User: What chemical problem does this site on RepL, a replication/maintenance protein from Helicobacter suis, pose for a nanobody?

Target: CNFDKLFTGILFHILGEIGGALLKACIKVIELRDRENSVFVTSVKLAKLCGVSLDTAKRALKALVDKKVLQPLTARGGAYRLNTKVVFIHQ

Starting nanobody: QVQLQESGGGLVQPGGSLRLSCAASGSDSRIIKLGWYRQAPGKQREQVATIFDLGYINYADSVKGRFTISRDNAKNTVYLQMNSLKPEDTAVYYCNAKGFIDDDDIGESWGQGTQVTVSS

Modelled complex:
């Protein structure tokens, strides 16, 4: 299955060229989605899950929100809705 | 950890109404999402209605227009107004919360459930 390749291509299309650590974090966010296309993750937890810096995790979440791949569901962060019209979602 | 207490379930005739309540308590959690799931016999648990910190709401398609979720932030309580009830709404309804366990992690809590039965 080329699920990761497809998401990488979509992310490059939406976000432009991004580095390996930033891309890894962005992909991980999308992998964490539940059946309602919600993602529950803090930047600290994302950094730990990906083995990337906290700054990289914050930049990943910000980039996804800025490009409307994610919609924030809380004022503090920690919960997001994945935009299914922008990213191919396979359940 | 967040503790959840449901109330308001019961037996009602088709076309009737019920209002469910779920009070959330706990010293160490900040709640991000509150809502209701249900499980009918022989089926998997399914989302009914959820509400987020910023007020975004999700409803299952089968309940749109009949059920209304609302939240009292001062009491950390969520309500589900269920109108025009149908026999297929019969299920155990569970309150669910997600919130910060500590400053950097998010956890999930479930209530024990309350039975809603819609029958003649």
């Amino acid at each position: 299955c080329n699920f990761d390749k497809l998401f990488t291509g979509i992310l490059f299309h939406i976000l432009g060229e991004i580095g390996g650590a930033l891309l890894k974090a962005c992909i991980k966010v999308i992998e964490l989605r539940d059946r309602e296309n919600s993602v529950f993750v803090t930047s600290v937890k994302l950094a730990k899950l990906c083995g990337v810096s906290l700054d990289t995790a914050k930049r990943a979440l910000k980039a996804l929100v800025d490009k409307k791949v994610l919609q924030p569901l809380t004022a503090r962060g920690g919960a997001y809705r994945l935009n299914t019209k922008v990213v191919f979602i396979h359940q | 950890q967040v503790q959840l207490q449901e109330s308001g379930g019961g037996l009602v005739q088709p076309g009737g109404s019920l209002r469910l309540s779920c009070a959330a308590s706990g010293s160490d959690s900040r709640i991000i999402k509150l809502g209701w799931y249900r499980q009918a016999p022989g089926k998997q648990r399914e989302q009914v209605a959820t509400i987020f910190d910023l007020g975004y709401i999700n409803y299952a398609d089968s309940v749109k227009g009949r059920f209304t979720i609302s939240r009292d932030n001062a009491k950390n309580t969520v309500y589900l107004q269920m109108n025009s009830l149908k026999p297929e709404d019969t299920a155990v309804y569970y309150c669910n919360a997600k919130g910060f366990i500590d400053d950097d992690d998010i956890g999930e809590s479930w209530g024990q459930g309350t039975q809603v039965t819609v029958s003649s």

Reply: The binder has to cover hydrophobic side chains while accommodating the charges and backbone polar groups around them. The target presents Phe40 and Leu73, a loop running through Thr74, Ala75 and Arg76, and a helix carrying Lys45 and Lys48. The structures here are computed rather than measured, so every effect on binding is a prediction. Numbering is sequential along each chain, with no antibody scheme. Each mutant is compared with the working design, the best so far, initially the starting nanobody.

User: Does the R30W, K33Y mutant bind better than the working design?

Reply: No, it is predicted to be a poorer binder. In CDR1, Arg30 lies against target Arg76 despite their like charges, and Lys33 only grazes target Phe40. Aromatics could in principle suit both neighbours, but the mutant has no reliable pose, so the cause is unclear.

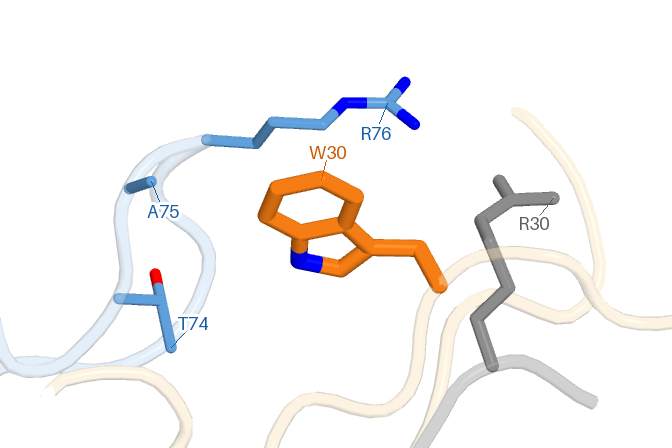
R30W beside target Thr74, Ala75 and Arg76, with the old side chain gray, the new one orange and target residues blue. These views use one predicted model apiece and draw its polar contacts as dashes; the text goes by what most predictions agree on, which may be fewer bonds.

User: True or false: N58S with K98Y would favor binding.

Reply: False; predicted binding is about unchanged. In CDR3, tyrosine takes over Lys98's contact with target Phe40. In CDR2, the shorter serine drops Asn58's hydrogen bond to target Arg81, and Asp53 loses its bond to the target's Ala75 backbone. New polar contacts from binder Lys33 and Tyr37 to target Glu36 may compensate.

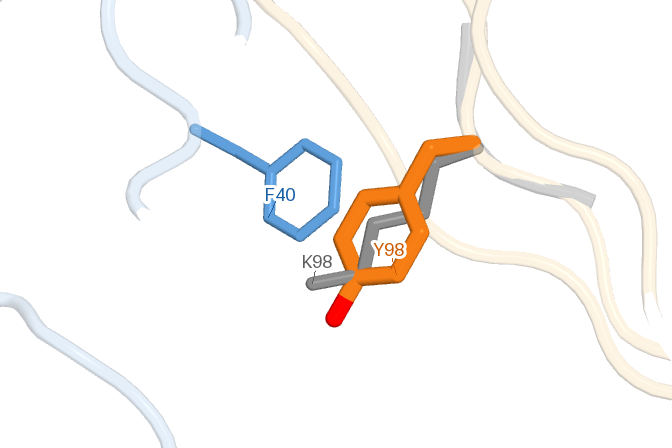
K98Y beside target Phe40.

User: Is I32Y with I106E an upgrade or a downgrade?

Reply: A large predicted downgrade, with no dependable pose. Both isoleucines rest on target Phe40, with Ile32 also touching Thr74, and Ile106 touching Val41, Thr42 and Gly78. Tyrosine may crowd the patch, while glutamate would bring a charge that is costly to shield from water.

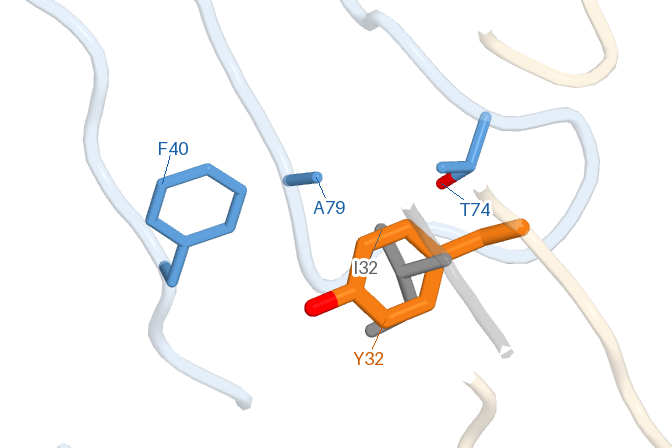
I32Y beside target Phe40, Thr74 and Ala79.

User: With F52L and D105K, is binding tightened or loosened?

Reply: Greatly loosened, going by the prediction, which settles on no pose. Binder Phe52 spans target Phe40 and Leu73, and leucine offers less surface for that job. Binder Asp105 forms a salt bridge with target Lys45, which lysine could turn into repulsion. Either edit might be responsible.

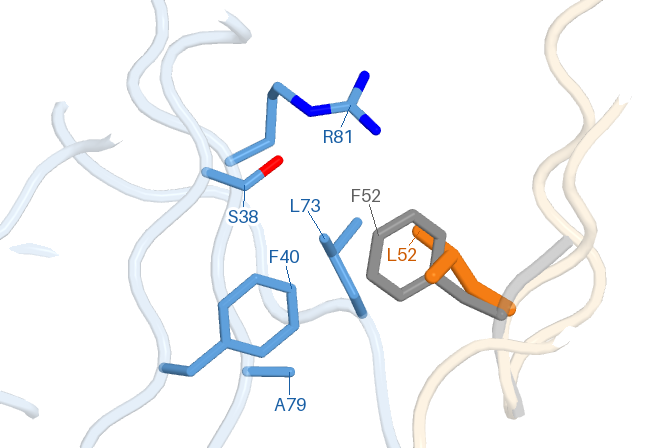
F52L among target Ser38, Phe40, Leu73, Ala79 and Arg81.

User: Claim: the F52Q, L54W, D105Q mutant and the working design bind about equally. True or false?

Reply: False; the mutant is expected to bind far worse, and its placement is uncertain. Binder Leu54 lies along target Leu73, Thr74 and Ala75, pairing backbones with Leu73, and tryptophan may be too bulky there. The glutamines also remove the ring at 52 and the charge at 105.

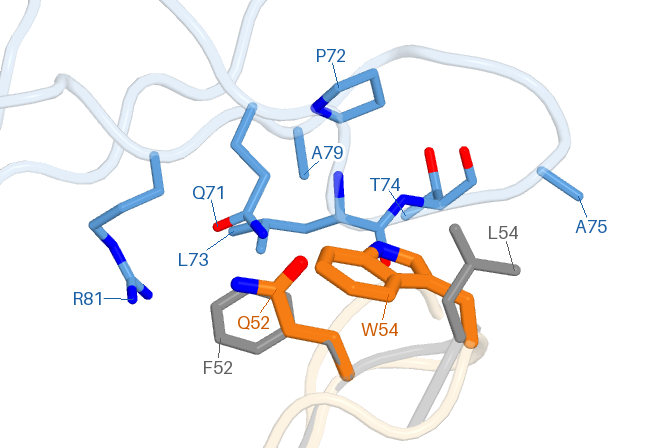
L54W and F52Q laid onto the earlier design's pose, near target Leu73, Thr74 and Ala75.

User: Does F52L with I106E make a better binder?

Reply: No, a much poorer one in the prediction, again without a credible pose. Both edits alter hydrophobic side chains that cover target Phe40. Each has now appeared with different partners, which casts suspicion on both without isolating either.

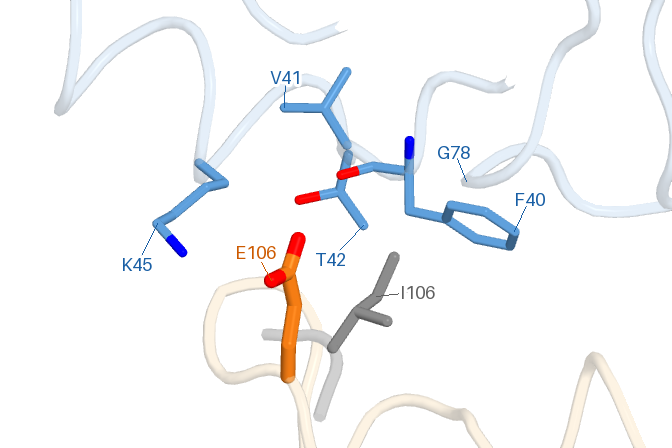
I106E beside target Phe40, Val41, Thr42, Lys45 and Gly78.

User: True or false: D53T with D104L would favor binding.

Reply: False; it is predicted to disfavor binding, and no clear pose emerges. Binder Asp53 touches target Thr74 and hydrogen-bonds to the Ala75 backbone, while Asp104 touches target Val44 and bonds through its own backbone to Thr42. Removing both acids may be unhelpful on so positively charged a surface.

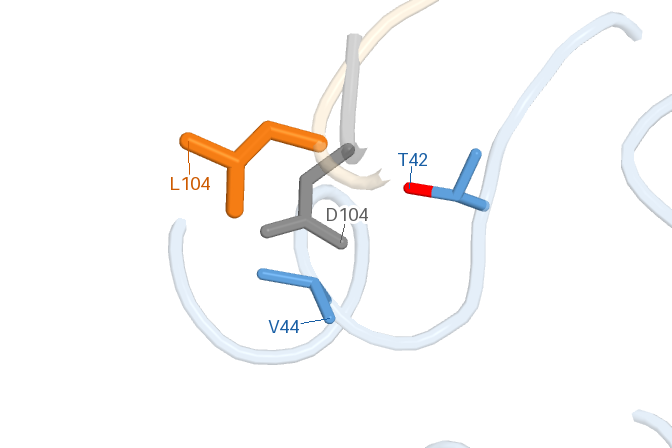
D104L beside target Thr42 and Val44.

User: Is F52H with D104E an upgrade or a downgrade?

Reply: Neither; the prediction is a sideways move. The longer Glu104 keeps the backbone bond to target Thr42 and reaches Lys48 for a salt bridge. His52 still touches target Leu73 but leaves Phe40, while binder Asp53 loses its Ala75 bond and Asp105 its packing against Lys45. Gains and losses plausibly cancel.

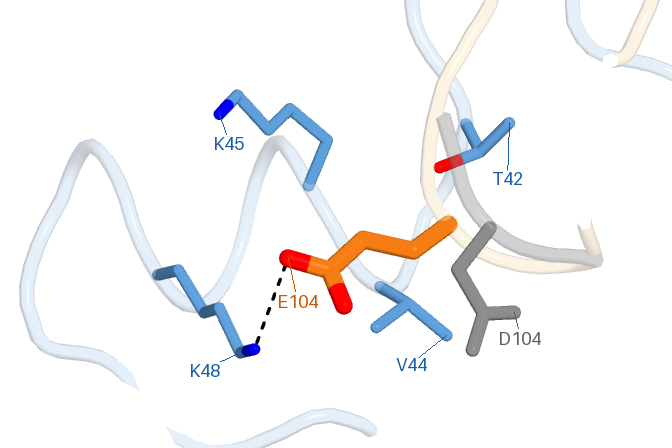
D104E beside target Thr42, Val44, Lys45 and Lys48.

User: With Y56K, D104N and I106L, is binding tightened or loosened?

Reply: Seemingly neither, as modelled. Lys56 keeps the tyrosine's contact with target Leu73 but not Gln71, Asn104 only brushes the target, and Leu106 retains just Phe40. Other binder residues may make up the difference: Asp103 now bonds through its backbone to target Thr42, and Arg30 to the target's Gly77 backbone.

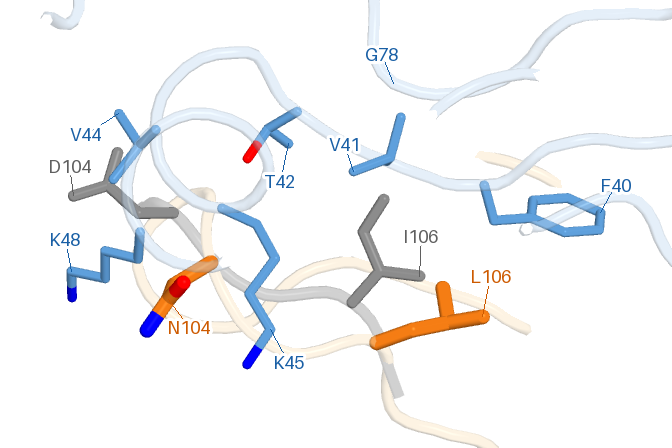
D104N and I106L near target Phe40, Thr42, Val44 and Lys48.

User: Claim: the I32L, N58W mutant binds about as well as the working design. True or false?

Reply: True, about equally in the prediction. Leucine, branching farther out than isoleucine, keeps target Thr74 and trades Phe40 for Gly78. Trp58 gives up the hydrogen bond to target Arg81 and leans on Glu36. The starting nanobody remains the working design.

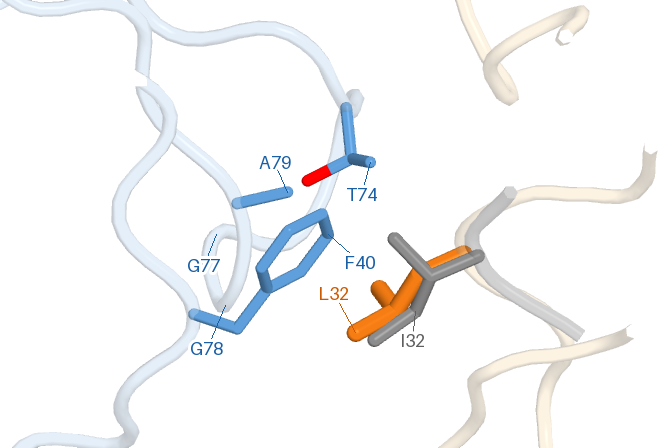
I32L beside target Phe40, Thr74 and Gly78.

User: Is I32L with F100K a better binder?

Reply: Yes, it is predicted to be better, and it becomes the working design. Leu32 again touches target Thr74 and Gly78. Where Phe100 rests on target Thr42 and Arg76, Lys100 donates a hydrogen bond to the Arg76 backbone, although binder Asp105 stops packing against Lys45. The previous mutant also has I32L, which points toward the lysine, unless N58W masks a benefit there.

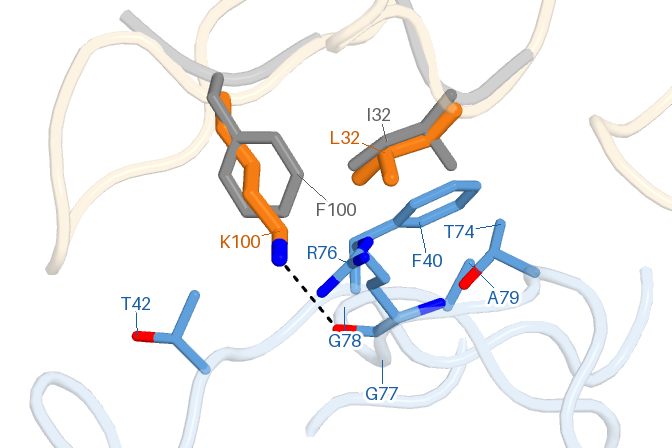
I32L and F100K near target Thr42, Thr74, Arg76 and Gly78.

User: True or false: adding F52V, D53S and L54H would favor binding.

Reply: False; it should strongly disfavor binding, by a prediction that finds no convincing pose. This CDR2 stretch covers target Phe40, Ala79 and Leu73 through Ala75. Valine shrinks the cover, serine may not reach the Ala75 backbone, and histidine makes a hydrophobic contact more polar.

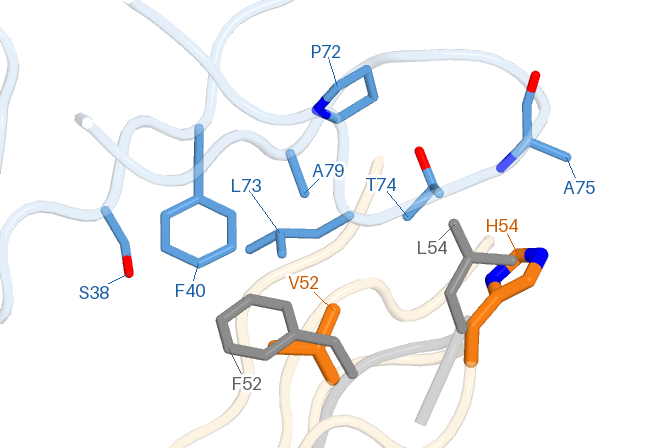
L54H and F52V near target Phe40, Leu73, Thr74 and Ala75.

User: Is D53E with Y56T an upgrade or a downgrade?

Reply: A predicted upgrade, and both edits carry forward. Glu53 keeps the aspartate's contacts with target Thr74 and the Ala75 backbone, perhaps at a more comfortable reach. Thr56 still touches target Leu73 but gives up the packing and hydrogen bond that Tyr56 makes with Gln71 in the preceding design. The contacts alone do not explain the gain.

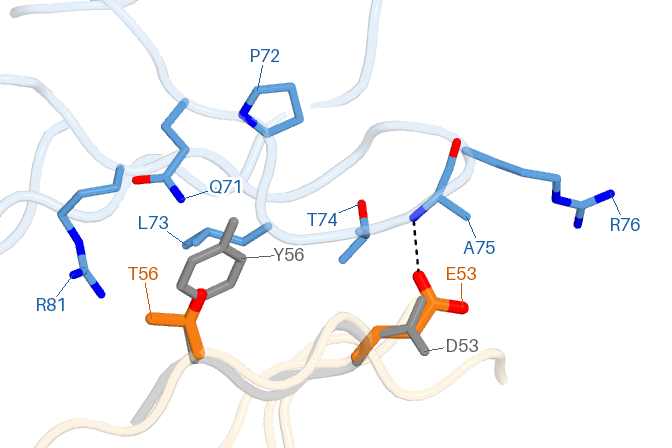
D53E and Y56T near target Gln71, Leu73, Thr74 and Ala75.

User: With R30N and K98P, is binding tightened or loosened?

Reply: Much loosened, by the look of the prediction, with no trustworthy pose. Asparagine removes the like charge beside target Arg76, but also the long side chain lying against it. Proline replaces a lysine that touches target Phe40, and its constrained backbone could reshape CDR3.

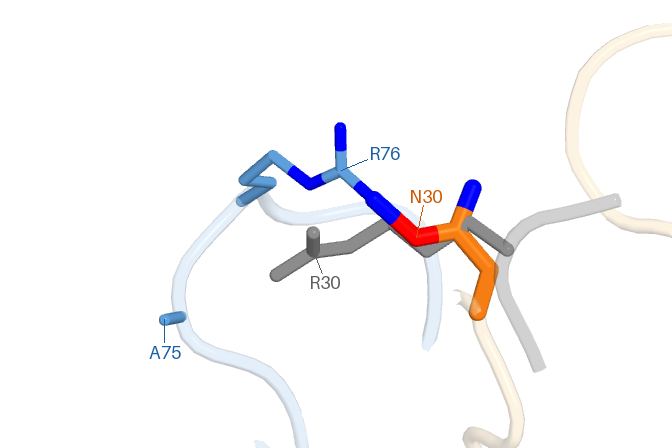
R30N beside target Ala75 and Arg76.

User: Claim: the K33R, F52Y, G99H mutant and the working design bind about equally. True or false?

Reply: False; the mutant is predicted to bind better and becomes the working design. Arg33 keeps the lysine's contact with target Phe40 and adds a salt bridge to Glu36. Tyr52 preserves the ring's packing on target Phe40, Leu73 and Ala79, and its hydroxyl can account for a new hydrogen bond to Ser38. Position 99 makes no lasting contact before or after. The added polar contacts are a likely explanation, though no edit is isolated.

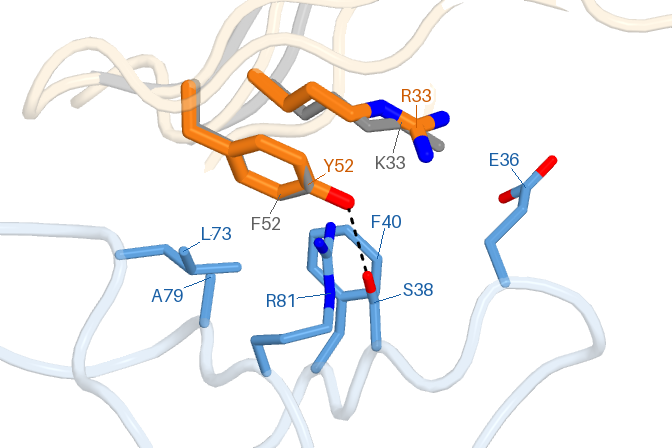
F52Y and K33R near target Glu36, Ser38, Phe40 and Leu73.

User: Does the Y52T, E53Q, I106T mutant bind better?

Reply: No, it is predicted to be far poorer, and its pose is unresolved. The threonines replace larger side chains on target Phe40, probably leaving it poorly covered. Glutamine could still bond to the target's Ala75 backbone, but lacks the glutamate's charge.

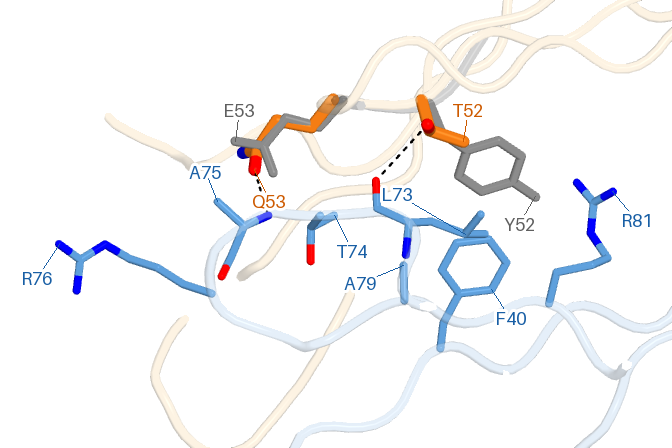
Y52T and E53Q near target Phe40, Leu73, Thr74 and Ala75.

User: True or false: Y52W with D103S would favor binding.

Reply: False; it is expected to disfavor binding heavily, with no firm pose. Tryptophan lacks the hydroxyl for target Ser38 and may fit badly between Phe40 and Leu73. Binder Asp103 bonds to target Thr42 through its backbone, which serine retains, although the loop could shift.

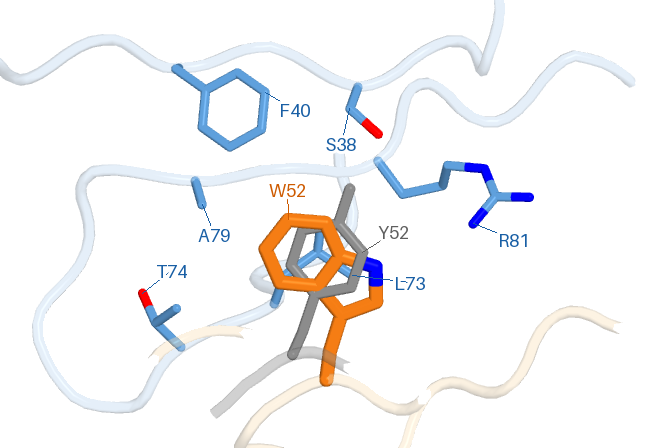
Y52W among target Ser38, Phe40, Leu73 and Ala79.

User: Is E53Y with L54I an upgrade or a downgrade?

Reply: A large predicted downgrade, although the mutant keeps a pose. Tyr53 lies against target Thr74 and Ala75 without the glutamate's hydrogen bond. Ile54 keeps the backbone pairing with target Leu73 but loses Ala75. Binder Leu32 gains target Phe40, while Arg30 leaves Arg76 and Tyr52 leaves Ala79, suggesting that the altered shapes disturb the wider fit.

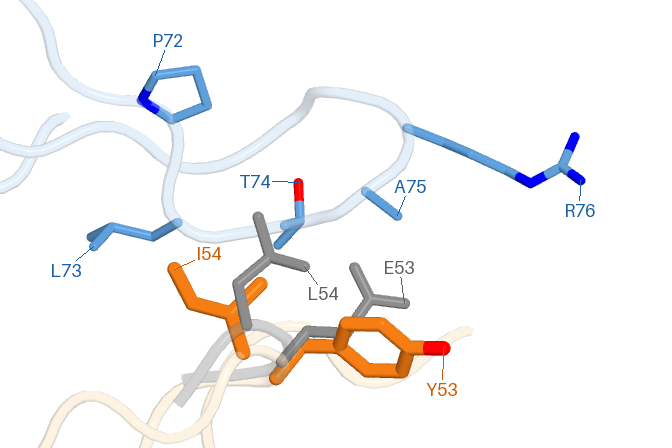
L54I and E53Y beside target Leu73, Thr74, Ala75 and Arg76.

User: Which design comes out best overall?

Reply: The one carrying I32L, K33R, F52Y, D53E, Y56T, G99H and F100K. It is predicted to bind far better than the start, with moderate confidence in the modelled interface.

Final nanobody: QVQLQESGGGLVQPGGSLRLSCAASGSDSRILRLGWYRQAPGKQREQVATIYELGTINYADSVKGRFTISRDNAKNTVYLQMNSLKPEDTAVYYCNAKHKIDDDDIGESWGQGTQVTVSS

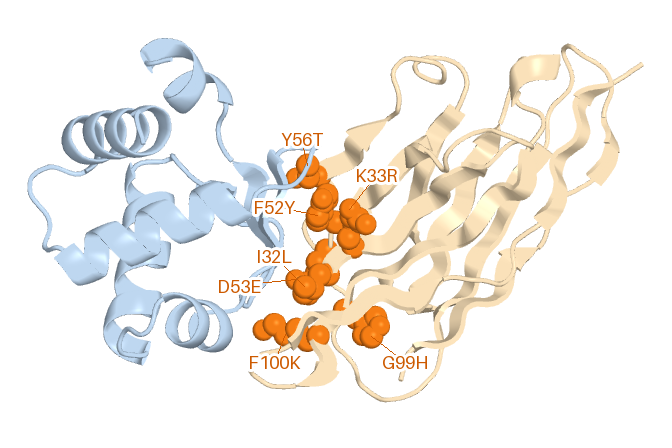
The whole final complex, with the target pale blue, the binder pale orange and side chains that differ from the start as orange spheres.

User: What does this target want from a binder?

Reply: The predictions favor hydrophobic cover over target Phe40 and Leu73, ringed by polar contacts. Binder position 52 suits a medium-sized ring, with tyrosine also reaching target Ser38 and histidine tolerated. Positions 32 and 106 suit isoleucine or leucine, and Leu54 fits the target's loop while pairing backbones with it.

Around that core, the favored design places Arg33 by target Glu36, Glu53 at the Ala75 backbone and Lys100 at the Arg76 backbone. Binder Asp103 bonds to target Thr42, and Asp104 pairs with Lys48. Positions 56 and 58 accept more variety.

Because the edits come in groups, the cautions are inferences. The predictions argue against non-aromatic residues or tryptophan at 52, small polar or charged residues at 106, losing the acid at 53, replacing Leu54, and proline at 98. They also give no support for removing Arg30 merely because it sits beside a like charge.